Interviewer: The target is the antibiotic biosynthesis monooxygenase from Protofrankia: MTIRVMLYTEAPKGGEKEFEEAYRQVAVQMRGVDGHIADELLREPGSNRYLLLAEWEDERRFTAWVSDPAHTARTGPLVPYLERTFQRAVYEVAVRPADQRG

The starting minibinder is: PEDLTEEEREEAIDKWFESAEEFMEEFRREFFRRHHHHGHHVRRMFRKKAAAYLRYHRRNFLEAQGIELFSEELKEKFERRFKRLEEKYVEN

Designer: Every structure and binding outcome here is a computer prediction, not a measurement.

Interviewer: Is Ala20Gly likely to make the binder stickier toward the target?

Designer: No, it is predicted to be less sticky, so the starting design remains the current lead. Ala20, in the binder's first helix, rests against the target's Pro69, and with glycine no reliable bound arrangement emerges. Glycine removes the methyl group and tends to loosen helices; either could be responsible.

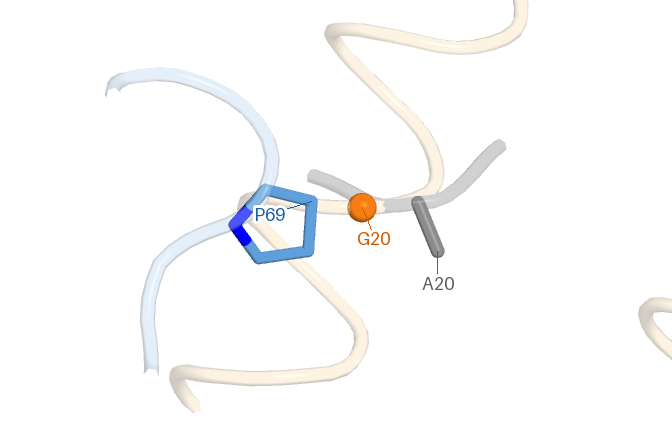
Ala20Gly beside target Pro69, with the old side chain in gray, the new in orange and the target in blue. Only one of the repeated predictions is pictured each time, with dashes for its possible hydrogen bonds; the description keeps to bonds found in a majority of the models.

Interviewer: Is binding gained or reduced with Glu63Asn?

Designer: Reduced, in the prediction, and the edit is dropped. Glu63, in the binder's second helix, forms a salt bridge with the target's Arg88. With the shorter, neutral asparagine, the binder has no dependable placement, which suggests that the starting interface leans on this charge pair.

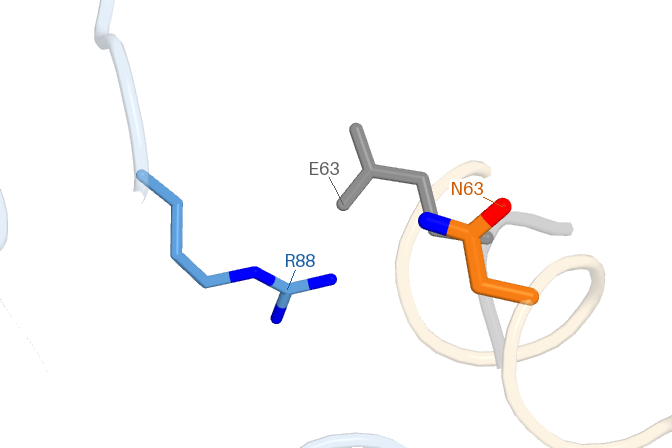
Glu63Asn beside target Arg88.

Interviewer: What is your verdict on Tyr56Ile: a help, a hindrance, or neither?

Designer: A predicted hindrance, so tyrosine stays. From the second helix, Tyr56 hydrogen-bonds to the target's His71 and nestles against that residue, Thr72 and Val79. The isoleucine version finds no convincing fit, probably because it has neither the ring's reach nor its hydroxyl.

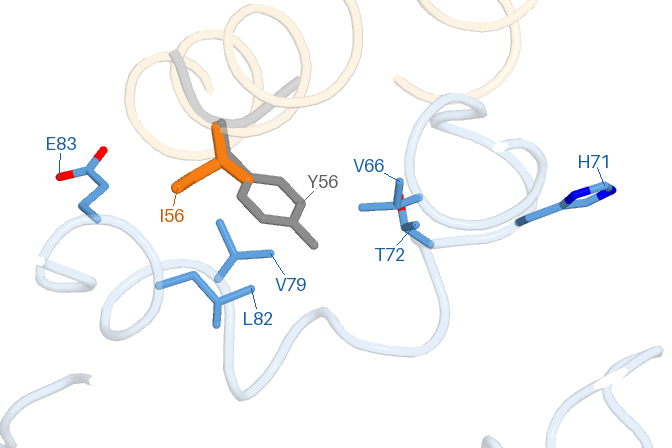
Tyr56Ile among target residues including His71, Thr72 and Val79.

Interviewer: Give me a call on Asn60Met: keep, cut, or indifferent?

Designer: Indifferent; modelled binding is about flat, and the current lead stands. Asn60, in the second helix, touches the target's Val66 and hydrogen-bonds to its backbone. Methionine gives up that bond but lies against both Val66 and Arg88. Nearby contacts shift, and the binder's Tyr56 loses its bond to target His71, so gains and losses may cancel.

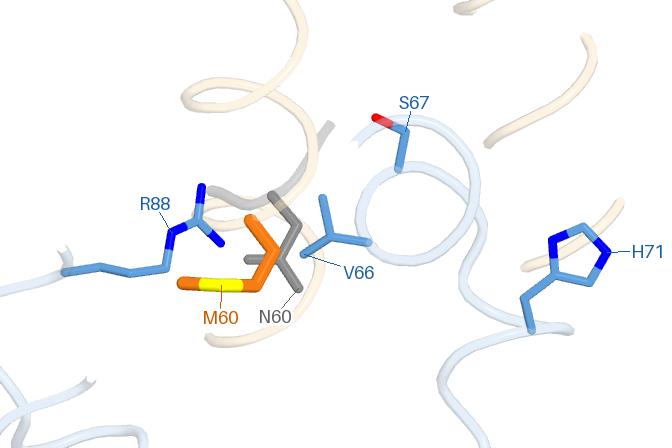
Asn60Met near target Val66, Ser67, His71 and Arg88.

Interviewer: Are Ala52Leu and Asn60Tyr together likely to make the binder stickier?

Designer: No, weaker binding is expected, and neither is kept. Ala52, also in the second helix, only grazes the target's Val79 and Glu83, while Asn60 holds on to target Val66. With both enlarged, no trustworthy complex appears. Crowding is possible, but this step cannot assign it to either edit.

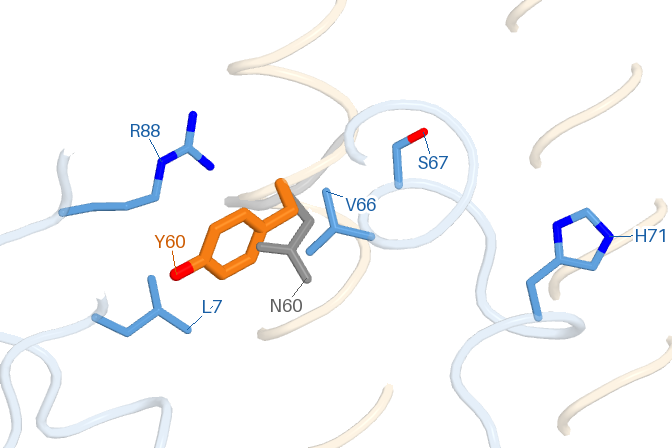
Asn60Tyr near target Leu7, Val66, Ser67, His71 and Arg88.

Interviewer: Is binding gained or reduced with Ser19Arg plus Glu21Asp?

Designer: Gained, as computed, and this design becomes the current lead. In the first helix, Ser19's hydrogen bond to the target's Asp68 becomes an arginine salt bridge, and contact with target Pro69 persists. Position 21 has no lasting contact before or after. Elsewhere, the binder's Phe23, Tyr53 and Tyr56 gain packing against target Pro69, Thr72 and Phe86 respectively, though Tyr53 loses a bond to the backbone of target Gly76. Since the edits come together, neither can take the credit alone.

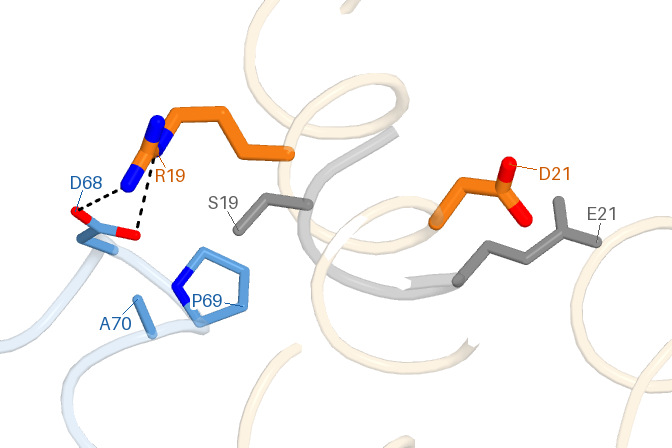
Ser19Arg and Glu21Asp with target Asp68, Pro69 and Ala70.

Interviewer: Is Arg59Ser a help, a hindrance, or neither?

Designer: A hindrance to predicted binding, so arginine remains. Arg59 extends from the second helix to lie against the target's Phe86 and hydrogen-bond to its backbone. Serine makes no consistent contact and is presumably too short to reach that loop.

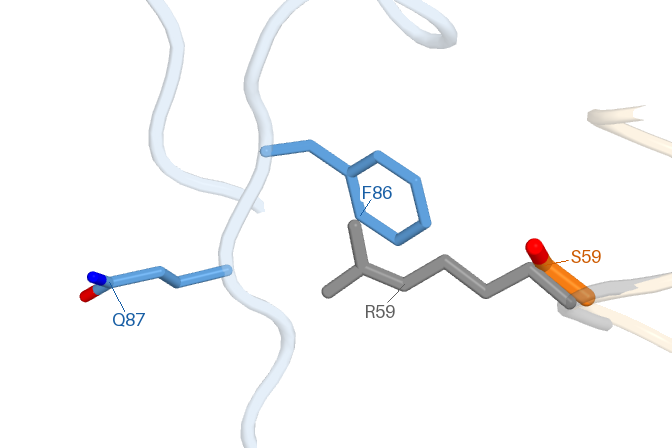
Arg59Ser beside target Phe86 and Gln87.

Interviewer: Your call on Arg55Ser with Glu63Ala: keep, cut, or indifferent?

Designer: Cut; modelled binding worsens. The second helix loses its salt bridges from Arg55 to target Glu83 and from Glu63 to target Arg88, and the small replacements scarcely reach those partners. The binder's Arg59 also leaves target Phe86 for the backbone of Leu82. Lost charge pairing is a plausible cause, though each edit's share is unknown.

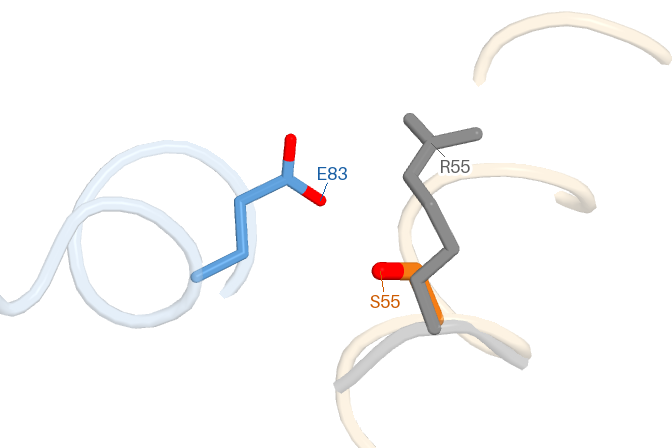
Arg55Ser beside target Glu83.

Interviewer: Is Tyr53Asn likely to make the binder stickier?

Designer: No, the prediction is less sticky, so it is set aside. Tyr53, in the second helix, covers Thr72, Gly76 and Val79 on a helical stretch of the target. Asparagine only brushes Thr72 and Val79, so the loss of the ring's broad surface may be what costs this design.

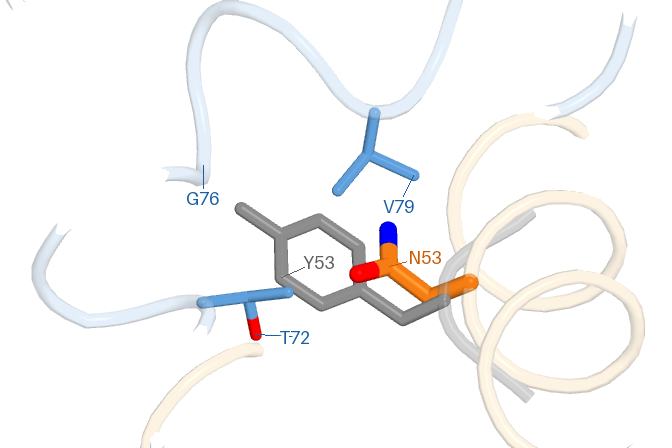
Tyr53Asn facing target Thr72, Gly76 and Val79.

Interviewer: Is binding gained or reduced with His57Met?

Designer: A gain is predicted, and the edit joins the current lead. His57, in the second helix, sits against the target's Pro69 and Thr72, hydrogen-bonding to the proline's backbone and to the threonine. Methionine retains the packing without those bonds, while the binder's Tyr56 gains a hydrogen bond to target Thr75. A flexible, nonpolar side chain may simply fit this spot better.

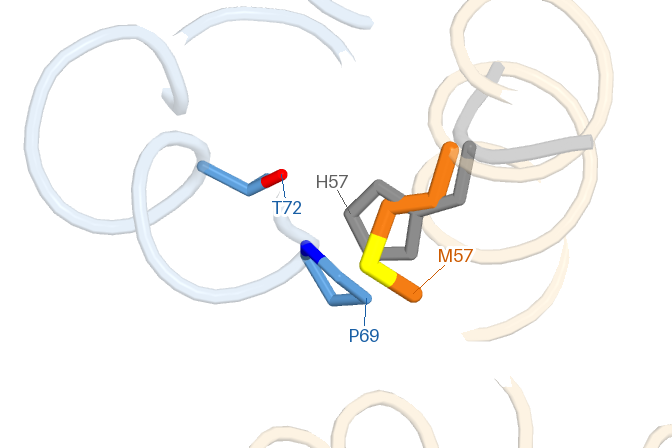
His57Met against target Pro69 and Thr72.

Interviewer: With Met57 in place, what is your verdict on Tyr53Asn: help, hindrance, or neither?

Designer: Neither, really; computed binding is about the same, and the current lead keeps tyrosine. Asparagine again only skims the target's Thr72 and Val79, and the binder's Tyr56 loses touch with target Phe86. The contacts don't explain the different outcome, though Met57 may make the ring at 53 less necessary.

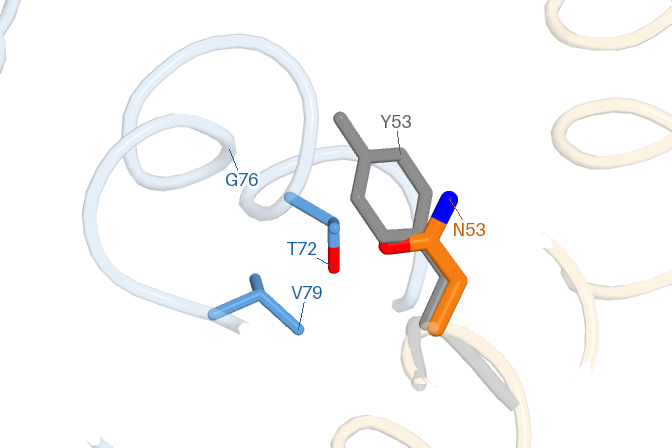
Tyr53Asn near target Thr72, Gly76 and Val79.

Interviewer: Keep, cut, or indifferent on Pro1Ser?

Designer: Indifferent; predicted binding is essentially flat, and the edit isn't carried forward. Neither residue engages the target from this loop at the start of the binder, which probably explains it.

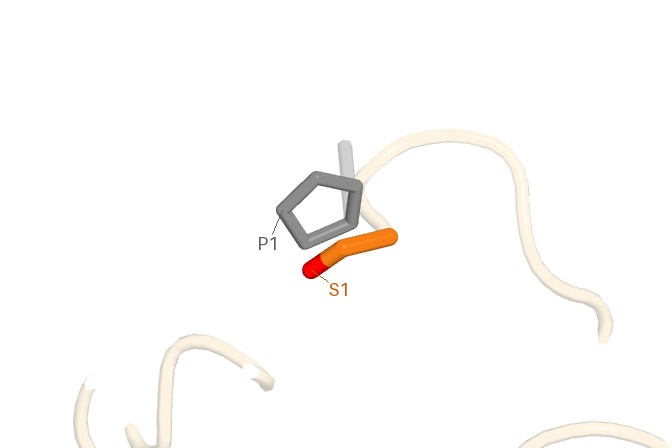
Pro1Ser, with no target residue close enough to be drawn.

Interviewer: Is Ala64Glu likely to make the binder stickier?

Designer: No, it is expected to be less sticky, so alanine stays. Ala64, in the second helix, lightly touches the target's Thr63 and Ser67. Glutamate adds a hydrogen bond to target Thr63, packing against Thr63 and Val66, and a salt bridge with Arg88. However, the binder's Trp16 loses its bond to the backbone of target Ser67, and Tyr56 loses contact with target Phe86. Those losses, or the cost of partly burying a charge, may outweigh the additions.

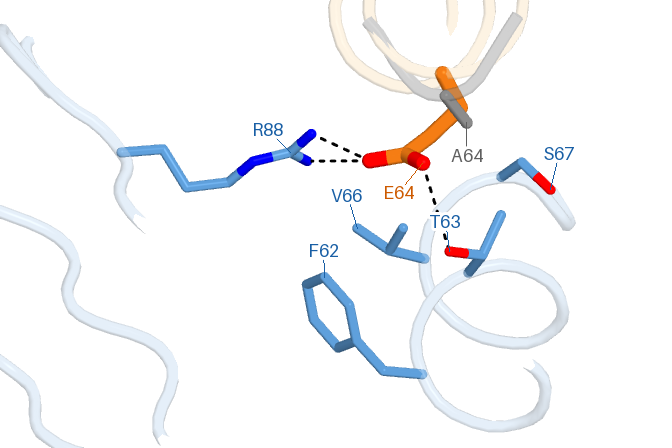
Ala64Glu among target residues including Thr63, Val66, Ser67 and Arg88.

Interviewer: Is binding gained or reduced with Arg19Asp?

Designer: Neither; it's about unchanged in the prediction, and arginine is retained. Aspartate still touches the target's Pro69, but replaces the salt bridge to Asp68 with a close approach of like charges. The binder's Tyr56 also slips off target Phe86. The contacts don't account for this tolerance, which cautions against crediting the earlier gain to that salt bridge.

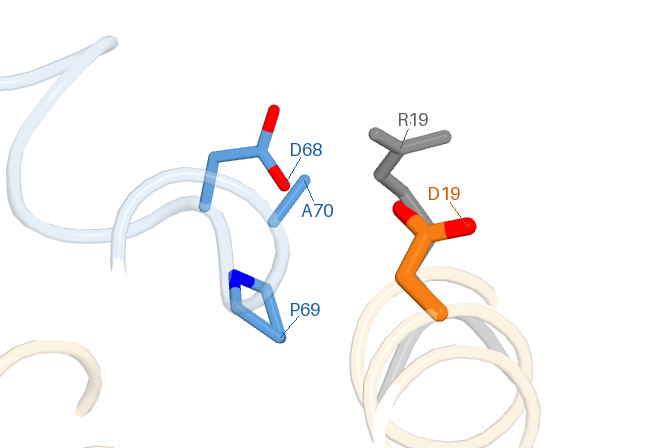
Arg19Asp beside target Asp68, Pro69 and Ala70.

Interviewer: Would you call Tyr53Arg a help, a hindrance, or neither?

Designer: A hindrance, as modelled, and it is discarded. Of tyrosine's target partners, Thr72, Gly76 and Val79, arginine keeps only Val79. The binder's Tyr56 also loses its hydrogen bonds to target His71 and Thr75. Since asparagine is tolerated in this same design, disturbing Tyr56 may matter more than losing the ring.

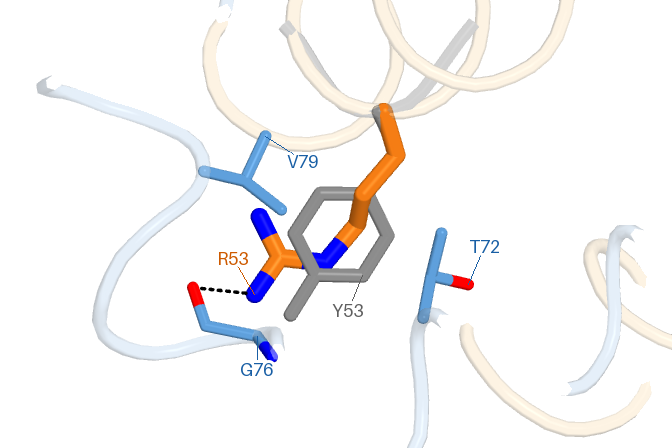
Tyr53Arg facing target Thr72, Gly76 and Val79.

Interviewer: Give me a call on Tyr53Arg combined with Asn60Leu: keep, cut, or indifferent?

Designer: Cut; predicted binding is far worse. In the current lead, Asn60 touches target Val66 and hydrogen-bonds to Arg88, whereas leucine settles against Val66, His71 and Phe86. Arg53 hardly reaches target Gly76 and Val79, and the binder's Tyr56 loses its packing against target His71 as well as its bonds to His71 and Thr75. Leucine may compound the disturbance of Tyr56, but its effect without Arg53 is unknown.

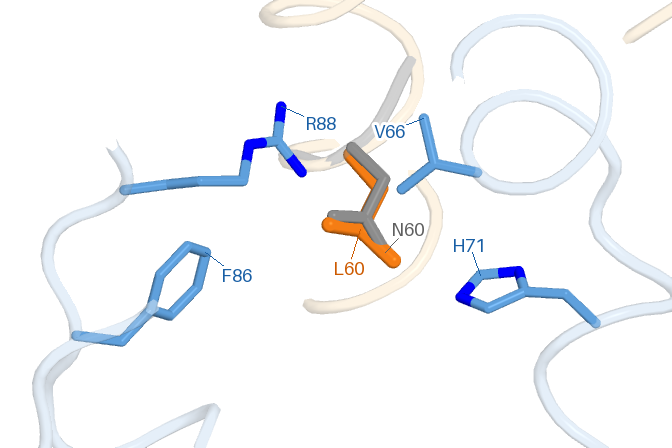
Asn60Leu near target Val66, His71, Phe86 and Arg88.

Interviewer: Is Asn60Phe likely to make the binder stickier?

Designer: Yes, it is predicted to be stickier, and it enters the current lead. Phenylalanine gives up the hydrogen bond to target Arg88 and extends the contact from Val66 to Leu7, Leu82 and Phe86, a nonpolar patch that seems to suit its ring. The binder's Tyr56 trades target Phe86 for Glu83, Arg59 gains a bond to the backbone of target Arg84, and Phe61 meets target Ser67. The gain comes despite losing the bond from binder Trp16 to Ser67 and the salt bridge from binder Glu63 to Arg88. Hydrophobicity alone may not suffice, given methionine's flat result, while tyrosine and leucine appear only alongside other edits.

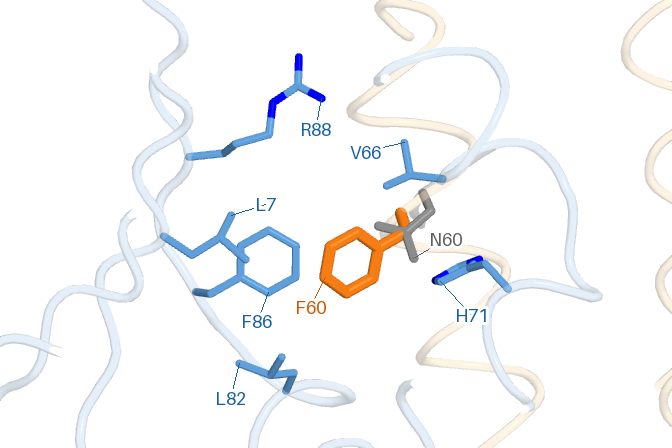
Asn60Phe among target residues including Leu7, Val66, Leu82 and Phe86.

Interviewer: Which design comes out best overall?

Designer: The one carrying Ser19Arg, Glu21Asp, His57Met and Asn60Phe. Its predicted binding is far better than the starting design's, and its interface is modelled with confidence.

Its sequence is: PEDLTEEEREEAIDKWFERADEFMEEFRREFFRRHHHHGHHVRRMFRKKAAAYLRYMRRFFLEAQGIELFSEELKEKFERRFKRLEEKYVEN

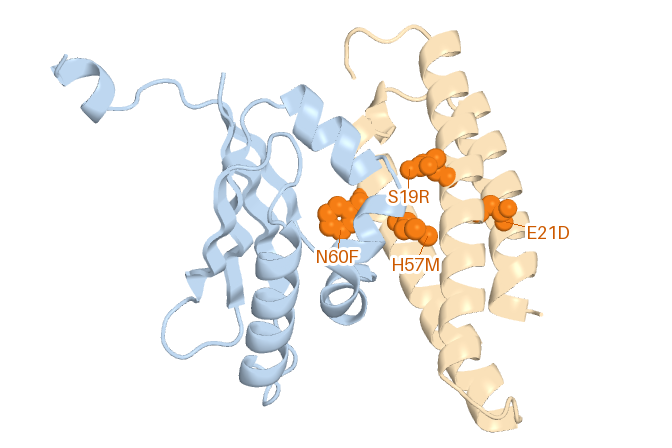
The whole final complex, with the target in pale blue, the binder in pale orange and the side chains that differ from the start as orange spheres.

Interviewer: What does this target want from a binder?

Designer: The predictions favor an aromatic and nonpolar center on the binder's second helix. That means phenylalanine at 60 for the target's Leu7, Val66, Leu82 and Phe86, methionine at 57 for its Pro69 and Thr72, and tyrosine at 56 to pack and to hydrogen-bond with its His71 and Thr75. From the first helix, Trp16, Arg19 and Ala20 gather around target Pro69, with Phe23 against target Thr72 and Ala73.

Around that center, they favor a long arginine at 59 to reach the backbone of target Phe86 and, less certainly, Arg55 opposite target Glu83. Binder Glu63 matters in the starting design, although its salt bridge is absent from the best one. Position 19 tolerates either charge, and position 1 seems to matter little.

They disfavor glycine at 20, isoleucine at 56, serine at 59, glutamate at 64, and stripping the charges from 55 and 63 together. At 53, tyrosine is the safest choice: asparagine is tolerated only once Met57 is present, and arginine is best avoided, apparently because it unsettles the binder's Tyr56.